Mutating a minibinder against an archaeal NifU domain protein

The target was the NIF system FeS cluster assembly NifU C-terminal domain-containing protein from Archaea.

Target sequence: MLSISPKAREMLDQFASQTEEASELCLRVEIIGRGAKGFQYDLQFIDANDAKEDDIELQIEDTQVLVAARSAQYLEGTTLDYKETLMGGGFSFDNPNPMWMDELSNAVADIIASEVNPVVASHGGHVDLIGVDSGKAIIAFGGGCQGCGMVDVTLKQGVEVMIKDSVPGISEVVDATDHAAGSNPFY

Starting binder sequence: QSMAIVFMVLVYRARRAAKRGELDKLELTDEEYRVLRALLTGSNRFMLEGEQRVAIRLLREFARHGNPRLREWIRERAPDYERALAAQ

The predicted pose of the binder on its target:
């Protein structure tokens, strides 16, 4: 399941030393999204009473960990680590799982990363895969393209062709950029 | 002091205070103010991927419901904090 590296454990001990009643807290891990750099995570200590009913409980050495049920399959074999960089230190996850468990979604995500985004980046933007549903690839434009005239019909059509030509199981590409802006993304 | 740890402590303290209806009584430490400044100036490499959403929500809750000093501190330094954070 999830592992905690020695360095990450050292840093979590620093949290405990600065927090009253830390022994009564659980470390909760949730995957809250996917982006260009991989999974997006929420990592926080919570009161045990705030655990969700379907959270998966783990004891990793002396740390009680809660994993969100929807995230559990995507955290298998993952290590919580702590990295020192010249820009400062921070927690990181070394996650070997694919961001998508089905082959069609992975194929679309791969083409977006390898072929679509290099082109879109020359226009100052990027594309994220929201999901695949019934042969429809649902995408969103971000960066310099978000909410501006940079996402024109020609660029959108080019992206659609790139995806459909590269991934035989995709019959349609749907742009969800403006609809995503109307939602509160709090998880 | 690791900024990642200070951020983690701050989020925990803020969520706990908010659940108790006591966010307006929460006093931040000098280190916690340094973390807020780092978030607002884009020096946020200590954050996990995606924690930008957490930072935006935290600042929003502080601006709306924090103590008077904290609300004024944010207003003075970051009238457009949501845009600044979204731009990284």
């Amino acid at each position: 399941m999830l592992s905690i590296s020695p360095k990450a454990r050292e840093m979590l001990d620093q949290f405990a030393s600065q927090t009253e009643e830390a022994s009564e807290l659980c470390l909760r891990v949730e995957i809250i999204g996917r982006g260009a750099k991989g999974f997006q995570y929420d990592l926080q200590f919570i009161d045990a009473n705030d655990a969700k009913e379907d959270d998966i409980e783990l004891q990793i050495e002396d740390t009680q960990v809660l994993v969100a049920a929807r995230s559990a399959q995507y955290l298998e074999g993952t290590t919580l680590d702590y990295k020192e960089t010249l820009m400062g230190g921070g927690f990181s996850f070394d996650n070997p799982n694919p961001m998508w468990m089905d082959e069609l979604s992975n194929a679309v995500a791969d083409i977006i990363a390898s072929e679509v985004n290099p082109v879109v980046a020359s226009h100052g933007g990027h594309v994220d895969l929201i999901g695949v549903d019934s042969g429809k690839a649902i995408i969103a434009f971000g960066g310099g393209c978000q909410g501006c005239g940079m996402v024109d019909v020609t660029l959108k059509q080019g992206v659609e062709v790139m995806i459909k030509d590269s991934v035989p199981g995709i019959s349609e590409v749907v742009d969800a950029t403006d609809h995503a802006a109307g939602s509160n993304p709090f998880y | 002091q690791s900024m990642a740890i200070v951020f983690m402590v701050l989020v925990y303290r803020a969520r706990r205070a908010a659940k108790r209806g006591e966010l307006d009584k929460l006093e931040l430490t000098d280190e916690e103010y340094r973390v807020l400044r780092a978030l607002l100036t884009g020096s946020n490499r200590f954050m996990l991927e995606g924690e930008q959403r957490v930072a935006i929500r935290l600042l929003r809750e502080f601006a709306r419901h924090g103590n008077p000093r904290l609300r004024e501190w944010i207003r003075e330094r970051a009238p457009d904090y949501e845009r600044a954070l979204a731009a990284q």

All structures and changes in binding described here were computational predictions, and none was checked by experiment.

The first design carried E49D, in the binder's third helix, and was a better predicted binder than the starting sequence. Glutamate had rested against target K37 and shared a backbone hydrogen bond with target Y41. Aspartate kept both and also met target Q40. With the same charge on a side chain one carbon shorter, it may have fitted this surface more closely. This design became the running best.

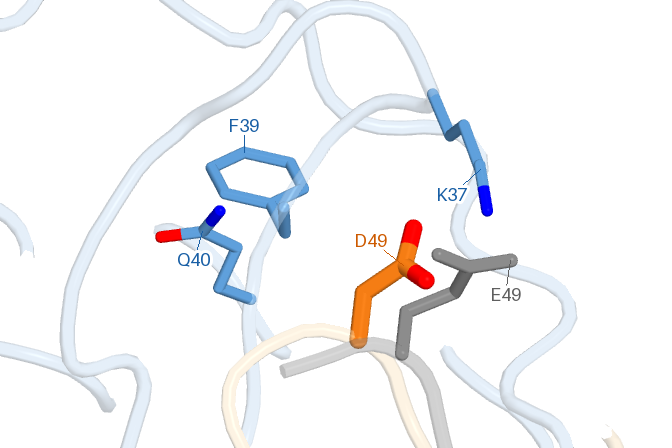
E49D, with the old side chain in gray, the new one in orange and target K37, F39 and Q40 in blue. Each close-up shows one of several predicted models, with close polar atoms joined by dashes; the text goes by what most predictions agree on, which may be fewer bonds.

R15V, in the first helix, left predicted binding about the same. Arginine had hydrogen-bonded to target Q44 and leaned on F186, whereas valine found no lasting partner. The binder shifted, bringing its M8 against target Q44 and its Y12 into a hydrogen bond with target D47, which may have offset the loss. The mutation was not kept.

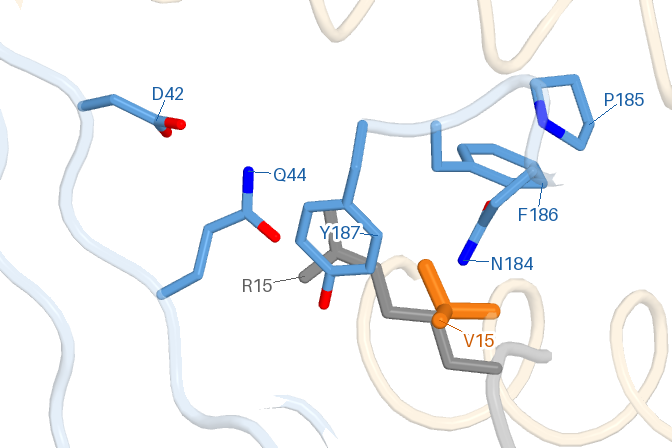
R15V beside target D42, Q44 and N184 through Y187.

Pairing A14S with A18V in the first helix also made no real difference to predicted binding. Binder A14 had only grazed target F186, serine made no persistent contact, and neither residue at position 18 engaged the target. There was apparently little at stake, and both alanines stayed.

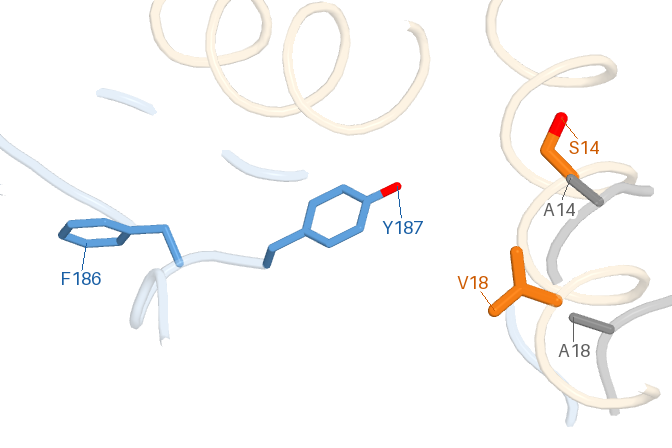
A14S and A18V near target F186 and Y187.

With Y12F, in the same helix, the modelled interface deteriorated. Both rings lay against target F15, T19 and L25. Elsewhere, binder R16 gained a salt bridge to target D47 and binder L48 lost touch with target S92. These contacts did not clearly explain why removing the hydroxyl mattered, but tyrosine was retained.

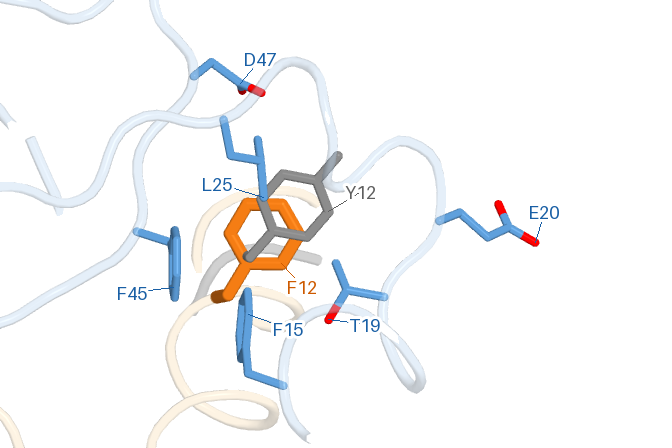
Y12F among target F15, T19, L25 and D47.

G50Y, near the start of the third helix, gave a poorer predicted binder. Glycine had only brushed target I32, Q40 and Y41. Tyrosine pressed against target Y41 and L43, but the binder moved, breaking the hydrogen bonds from its D49 and R53 to the backbones of target Y41 and I32, respectively. Glycine, which stayed, probably allowed a close approach that a bulky ring obstructed.

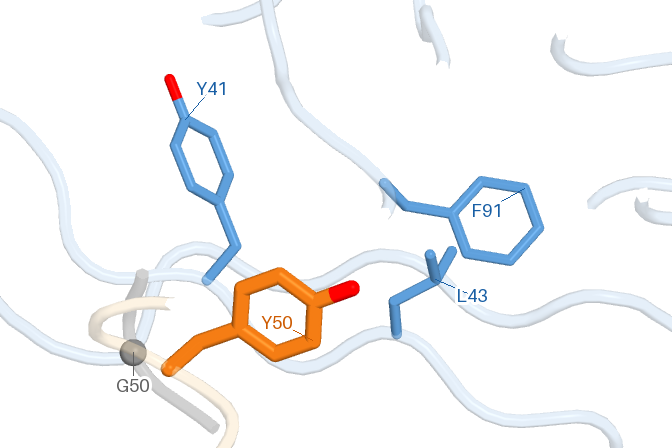
G50Y with target Y41, L43 and F91, the old binder superimposed on the new pose.

The next design combined M8W in the first helix with R53S in the third, and the modelled interface deteriorated sharply. Methionine had nestled among target F15, L43, F45 and F91, while arginine had hydrogen-bonded to target Q40 and the backbone of I32. The mutant could not be placed reliably on the target, so its contacts were unknown. Tryptophan may have been too large, serine too short, or both. Neither was carried forward.

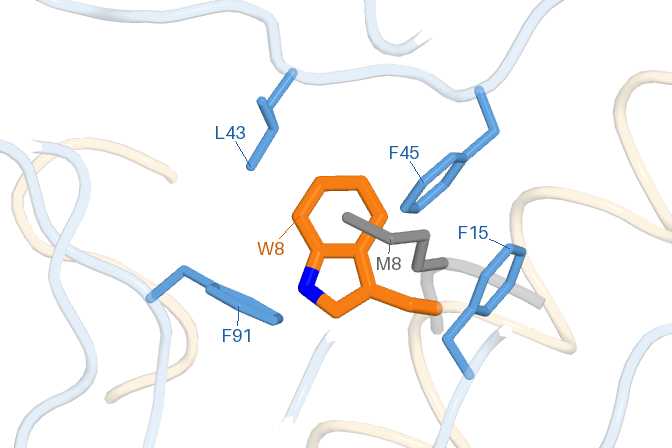
M8W at the site formed by target F15, L43, F45 and F91.

K19Y, in the first helix, produced a poorer predicted binder. Lysine had formed a salt bridge with target D50, and the uncharged tyrosine held on to nothing in its place. Distant contacts also slipped, including the hydrogen bond from binder R53 to the backbone of target I32. The charge pair may have helped hold the binder in position, and lysine stayed.

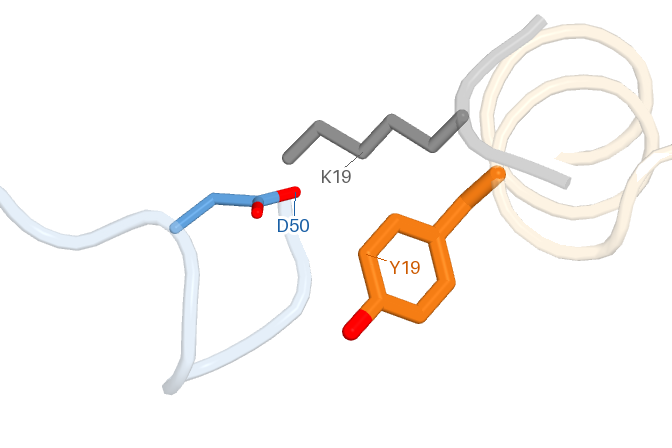
K19Y next to target D50.

M8T on its own made a far poorer predicted binder and was discarded. In place of methionine's fit among target F15, L43, F45 and F91, there was no trustworthy bound arrangement to inspect. Threonine is short, polar and branched near the backbone, so it probably could not fill a hydrophobic site that suited a long, flexible side chain.

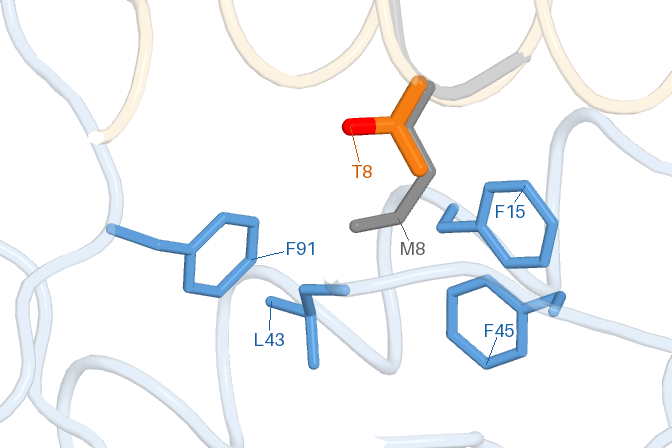
M8T with target F15, L43, F45 and F91.

When L48T, in the loop before the third helix, was combined with R57E within that helix, the modelled interface improved. Leucine had lain against target L43, F91, S92 and F93, whereas threonine only skimmed Y41 and F91. At binder position 57, arginine's contact with target F186 gave way to glutamate's with N184 and P185. Binder R15 also gained a salt bridge to target D42, and binder E51 no longer sat near that like charge, although binder D49 lost its backbone hydrogen bond. The benefit may have come from this wider rearrangement, and neither mutation could be credited alone. Both joined E49D in the running best.

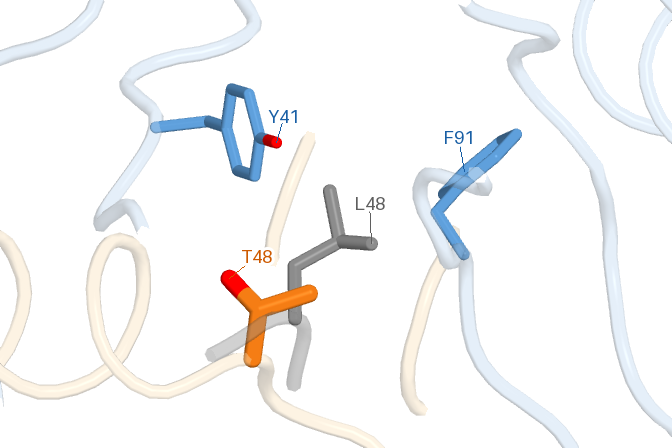
L48T near target Y41 and F91, with the old binder overlaid on the new pose.

E51Q, in the third helix, yielded a better predicted binder. Glutamate had made only glancing contact with target Y41 and F91. Glutamine settled against target L43 and hydrogen-bonded to its backbone. An amide can donate a hydrogen bond where a charged carboxylate cannot, which plausibly explained the gain. The first helix also adjusted, with binder A4 meeting target F91 and binder I5 trading target M11 for F45. The mutation was added to the running best.

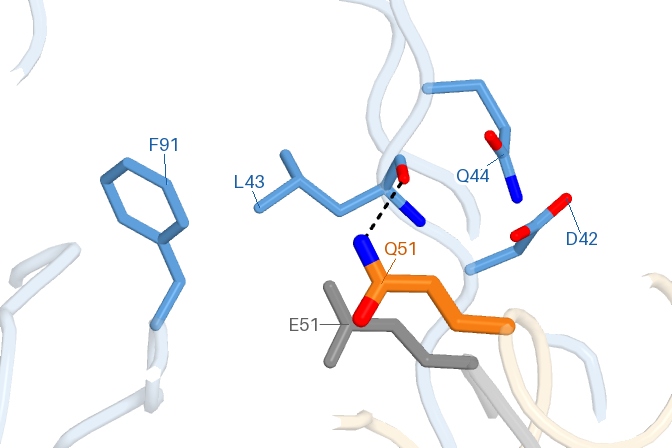
E51Q alongside target D42, L43, Q44 and F91.

Further along the third helix, E61W caused the modelled interface to deteriorate. Glutamate had touched target F186 and Y187 and hydrogen-bonded to the latter. Tryptophan lay on target N184, P185 and F186 instead, while binder V54 lost target P185 and binder E57 lost target N184. The large ring gave up a hydrogen bond and seemed to crowd out its neighbours, and it was not kept.

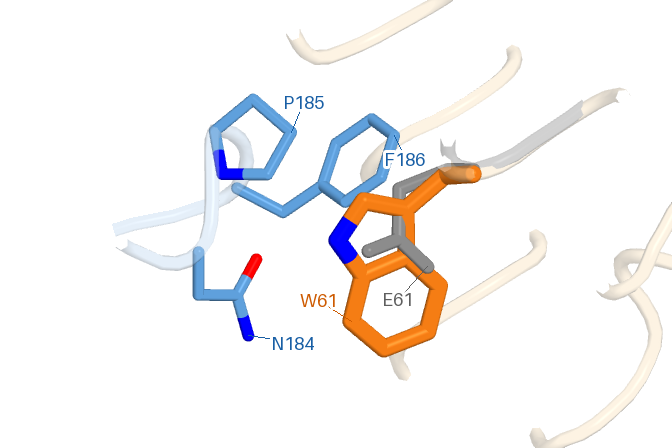
E61W with target N184, P185 and F186, the old binder aligned to the new pose.

A design carrying E57R and H65S, both in the third helix, was a much poorer predicted binder. Arginine lost glutamate's contacts with target N184 and P185, and binder R15 lost its hydrogen bonds to the backbone of target P185 and F186. Neither residue at binder position 65 made lasting contact. The charge reversal was therefore the likelier cause, though serine could have affected the helix itself. The running best stood.

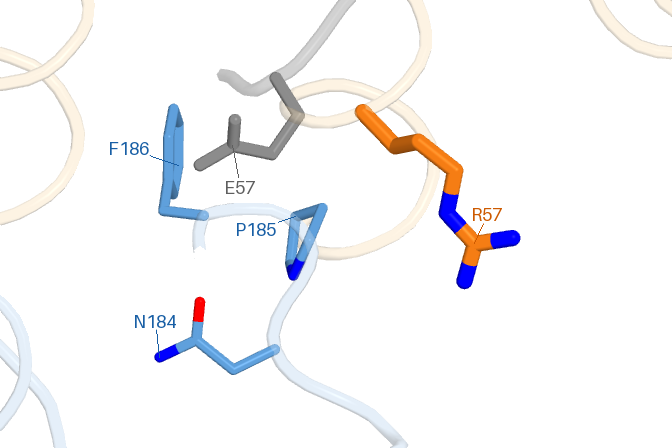
E57R near target N184, P185 and F186.

After R53K in the third helix, the design was neither a better nor a poorer predicted binder. Lysine kept arginine's contact with target I32 but not its hydrogen bond to Q40. A long, positive side chain appeared sufficient without that bond, and the running best kept its arginine.

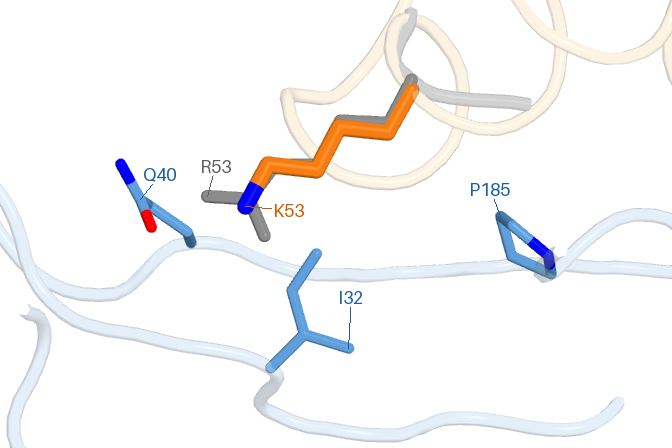
R53K beside target I32, Q40 and P185.

With A4I in the first helix and Q51S in the third, the modelled interface deteriorated greatly. Isoleucine touched target F91 as alanine had, but serine lost both glutamine's packing against target L43 and the hydrogen bond to its backbone. Binder I5 and V9 also came away from target F45. Serine was probably too short to reach, although the bulkier isoleucine might also have displaced the first helix. Both were dropped.

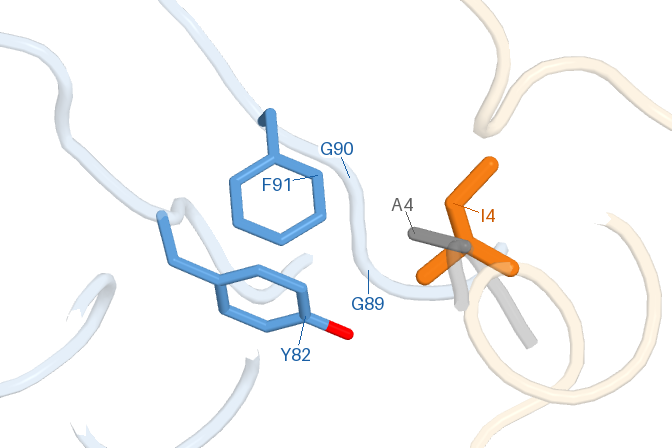
A4I among target Y82, G89, G90 and F91.

Q51M alone gave a poorer predicted binder. Methionine rested on target D42 and Q44 instead of L43, and the hydrogen bond to the L43 backbone was gone. Because methionine has a similar reach but no amide, the result suggested that length alone was not enough here. Glutamine remained.

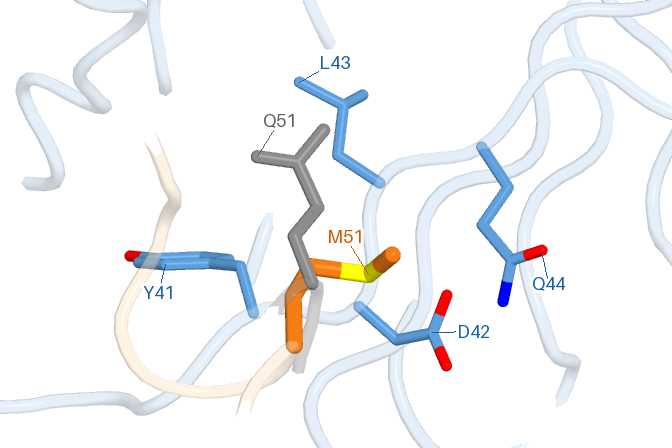
Q51M along target Y41, D42, L43 and Q44.

F7N, in the first helix, made a comparable predicted binder and was not adopted. Phenylalanine had scarcely reached target Q44, and asparagine had no regular partner. Nearby packing rearranged somewhat, but the large ring seemed to have contributed little to the interface.

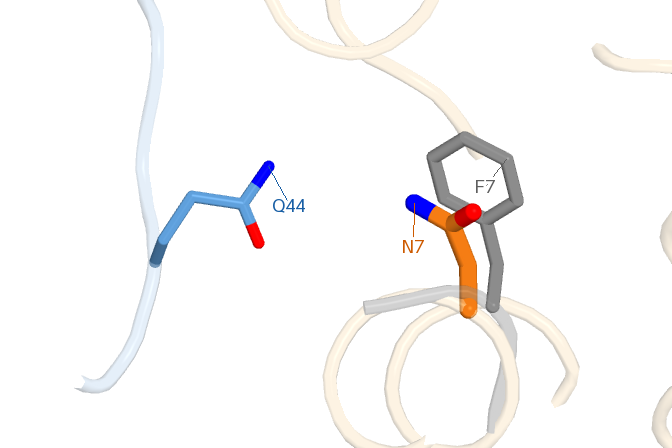
F7N near target Q44.

T48L restored the original loop residue, and the modelled interface neither improved nor deteriorated. In the running best, threonine lay against target Y41 and hydrogen-bonded to its backbone. Leucine exchanged that bond for broader hydrophobic contact with target Y41, L43, F91 and F93, apparently an even trade. This pointed toward R57E as the source of the earlier paired gain, though the binder had since acquired Q51. Threonine stayed.

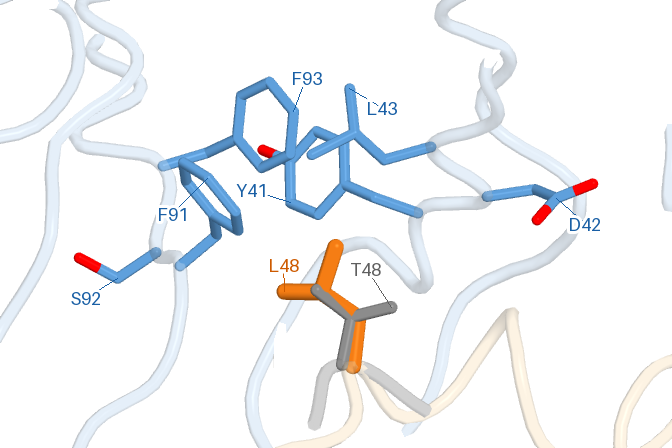
T48L among target Y41, L43, F91 and F93.

V54R, in the third helix, resulted in a poorer predicted binder. Valine had sat against target P185 and F186. Arginine instead formed a salt bridge with target D42 and a hydrogen bond with Q44, but the binder shifted, and its A4, I5 and M8 lost target F91, F45 and L43, respectively. The new polar contacts probably did not repay the lost hydrophobic packing, and valine was retained.

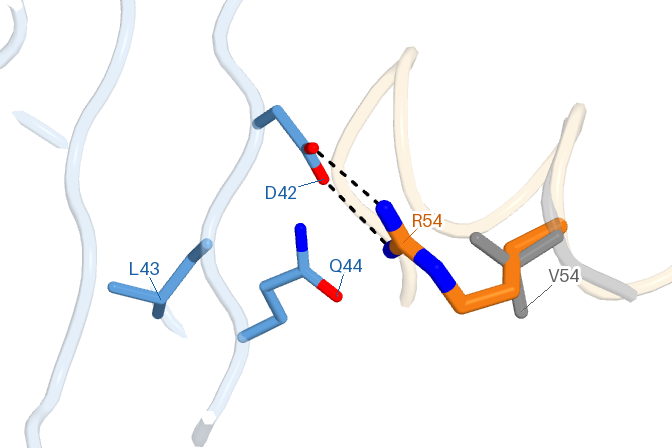
V54R with target D42, L43 and Q44, the old binder superimposed on the new pose.

The best design overall carried L48T, E49D, E51Q and R57E, and was a far better predicted binder than the starting sequence.

Final binder sequence: QSMAIVFMVLVYRARRAAKRGELDKLELTDEEYRVLRALLTGSNRFMTDGQQRVAIELLREFARHGNPRLREWIRERAPDYERALAAQ

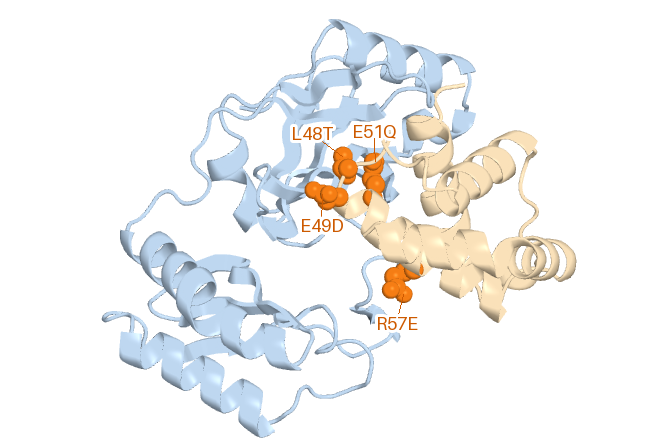
The whole final complex, with the target in pale blue, the binder in pale orange and the side chains of L48T, E49D, E51Q and R57E as orange spheres.

The predictions favored a binder that engaged three parts of this target. Over the hydrophobic patch of target F15, L43, F45 and F91 lay binder A4, I5, M8 and V9, with flexible, nonpolar methionine the preferred residue of those tried at position 8. Further along that helix, tyrosine was favored at 12, as was a positive charge at 19 opposite target D50.

Along the target strand from Q40 to L43, the predictions favored a short acid at binder position 49, glycine at 50 and an amide able to reach the target backbone at 51. Threonine or leucine served at 48, and arginine or lysine at 53. Against the target loop from N184 to Y187, they favored compact, nonpolar valine at binder position 54, glutamate at 61 and probably glutamate at 57. Binder positions 7, 14, 15 and 18 tolerated the mutations tried, at least in the designs where they were tested.

The changes to avoid, by these predictions, were a short polar residue at binder position 8, bulky rings at 50 or 61, and loss of the hydroxyl at 12, the charge at 19 or the amide at 51. Even a new salt bridge, as with arginine at 54, was disfavored when it came with lost packing on the hydrophobic patch.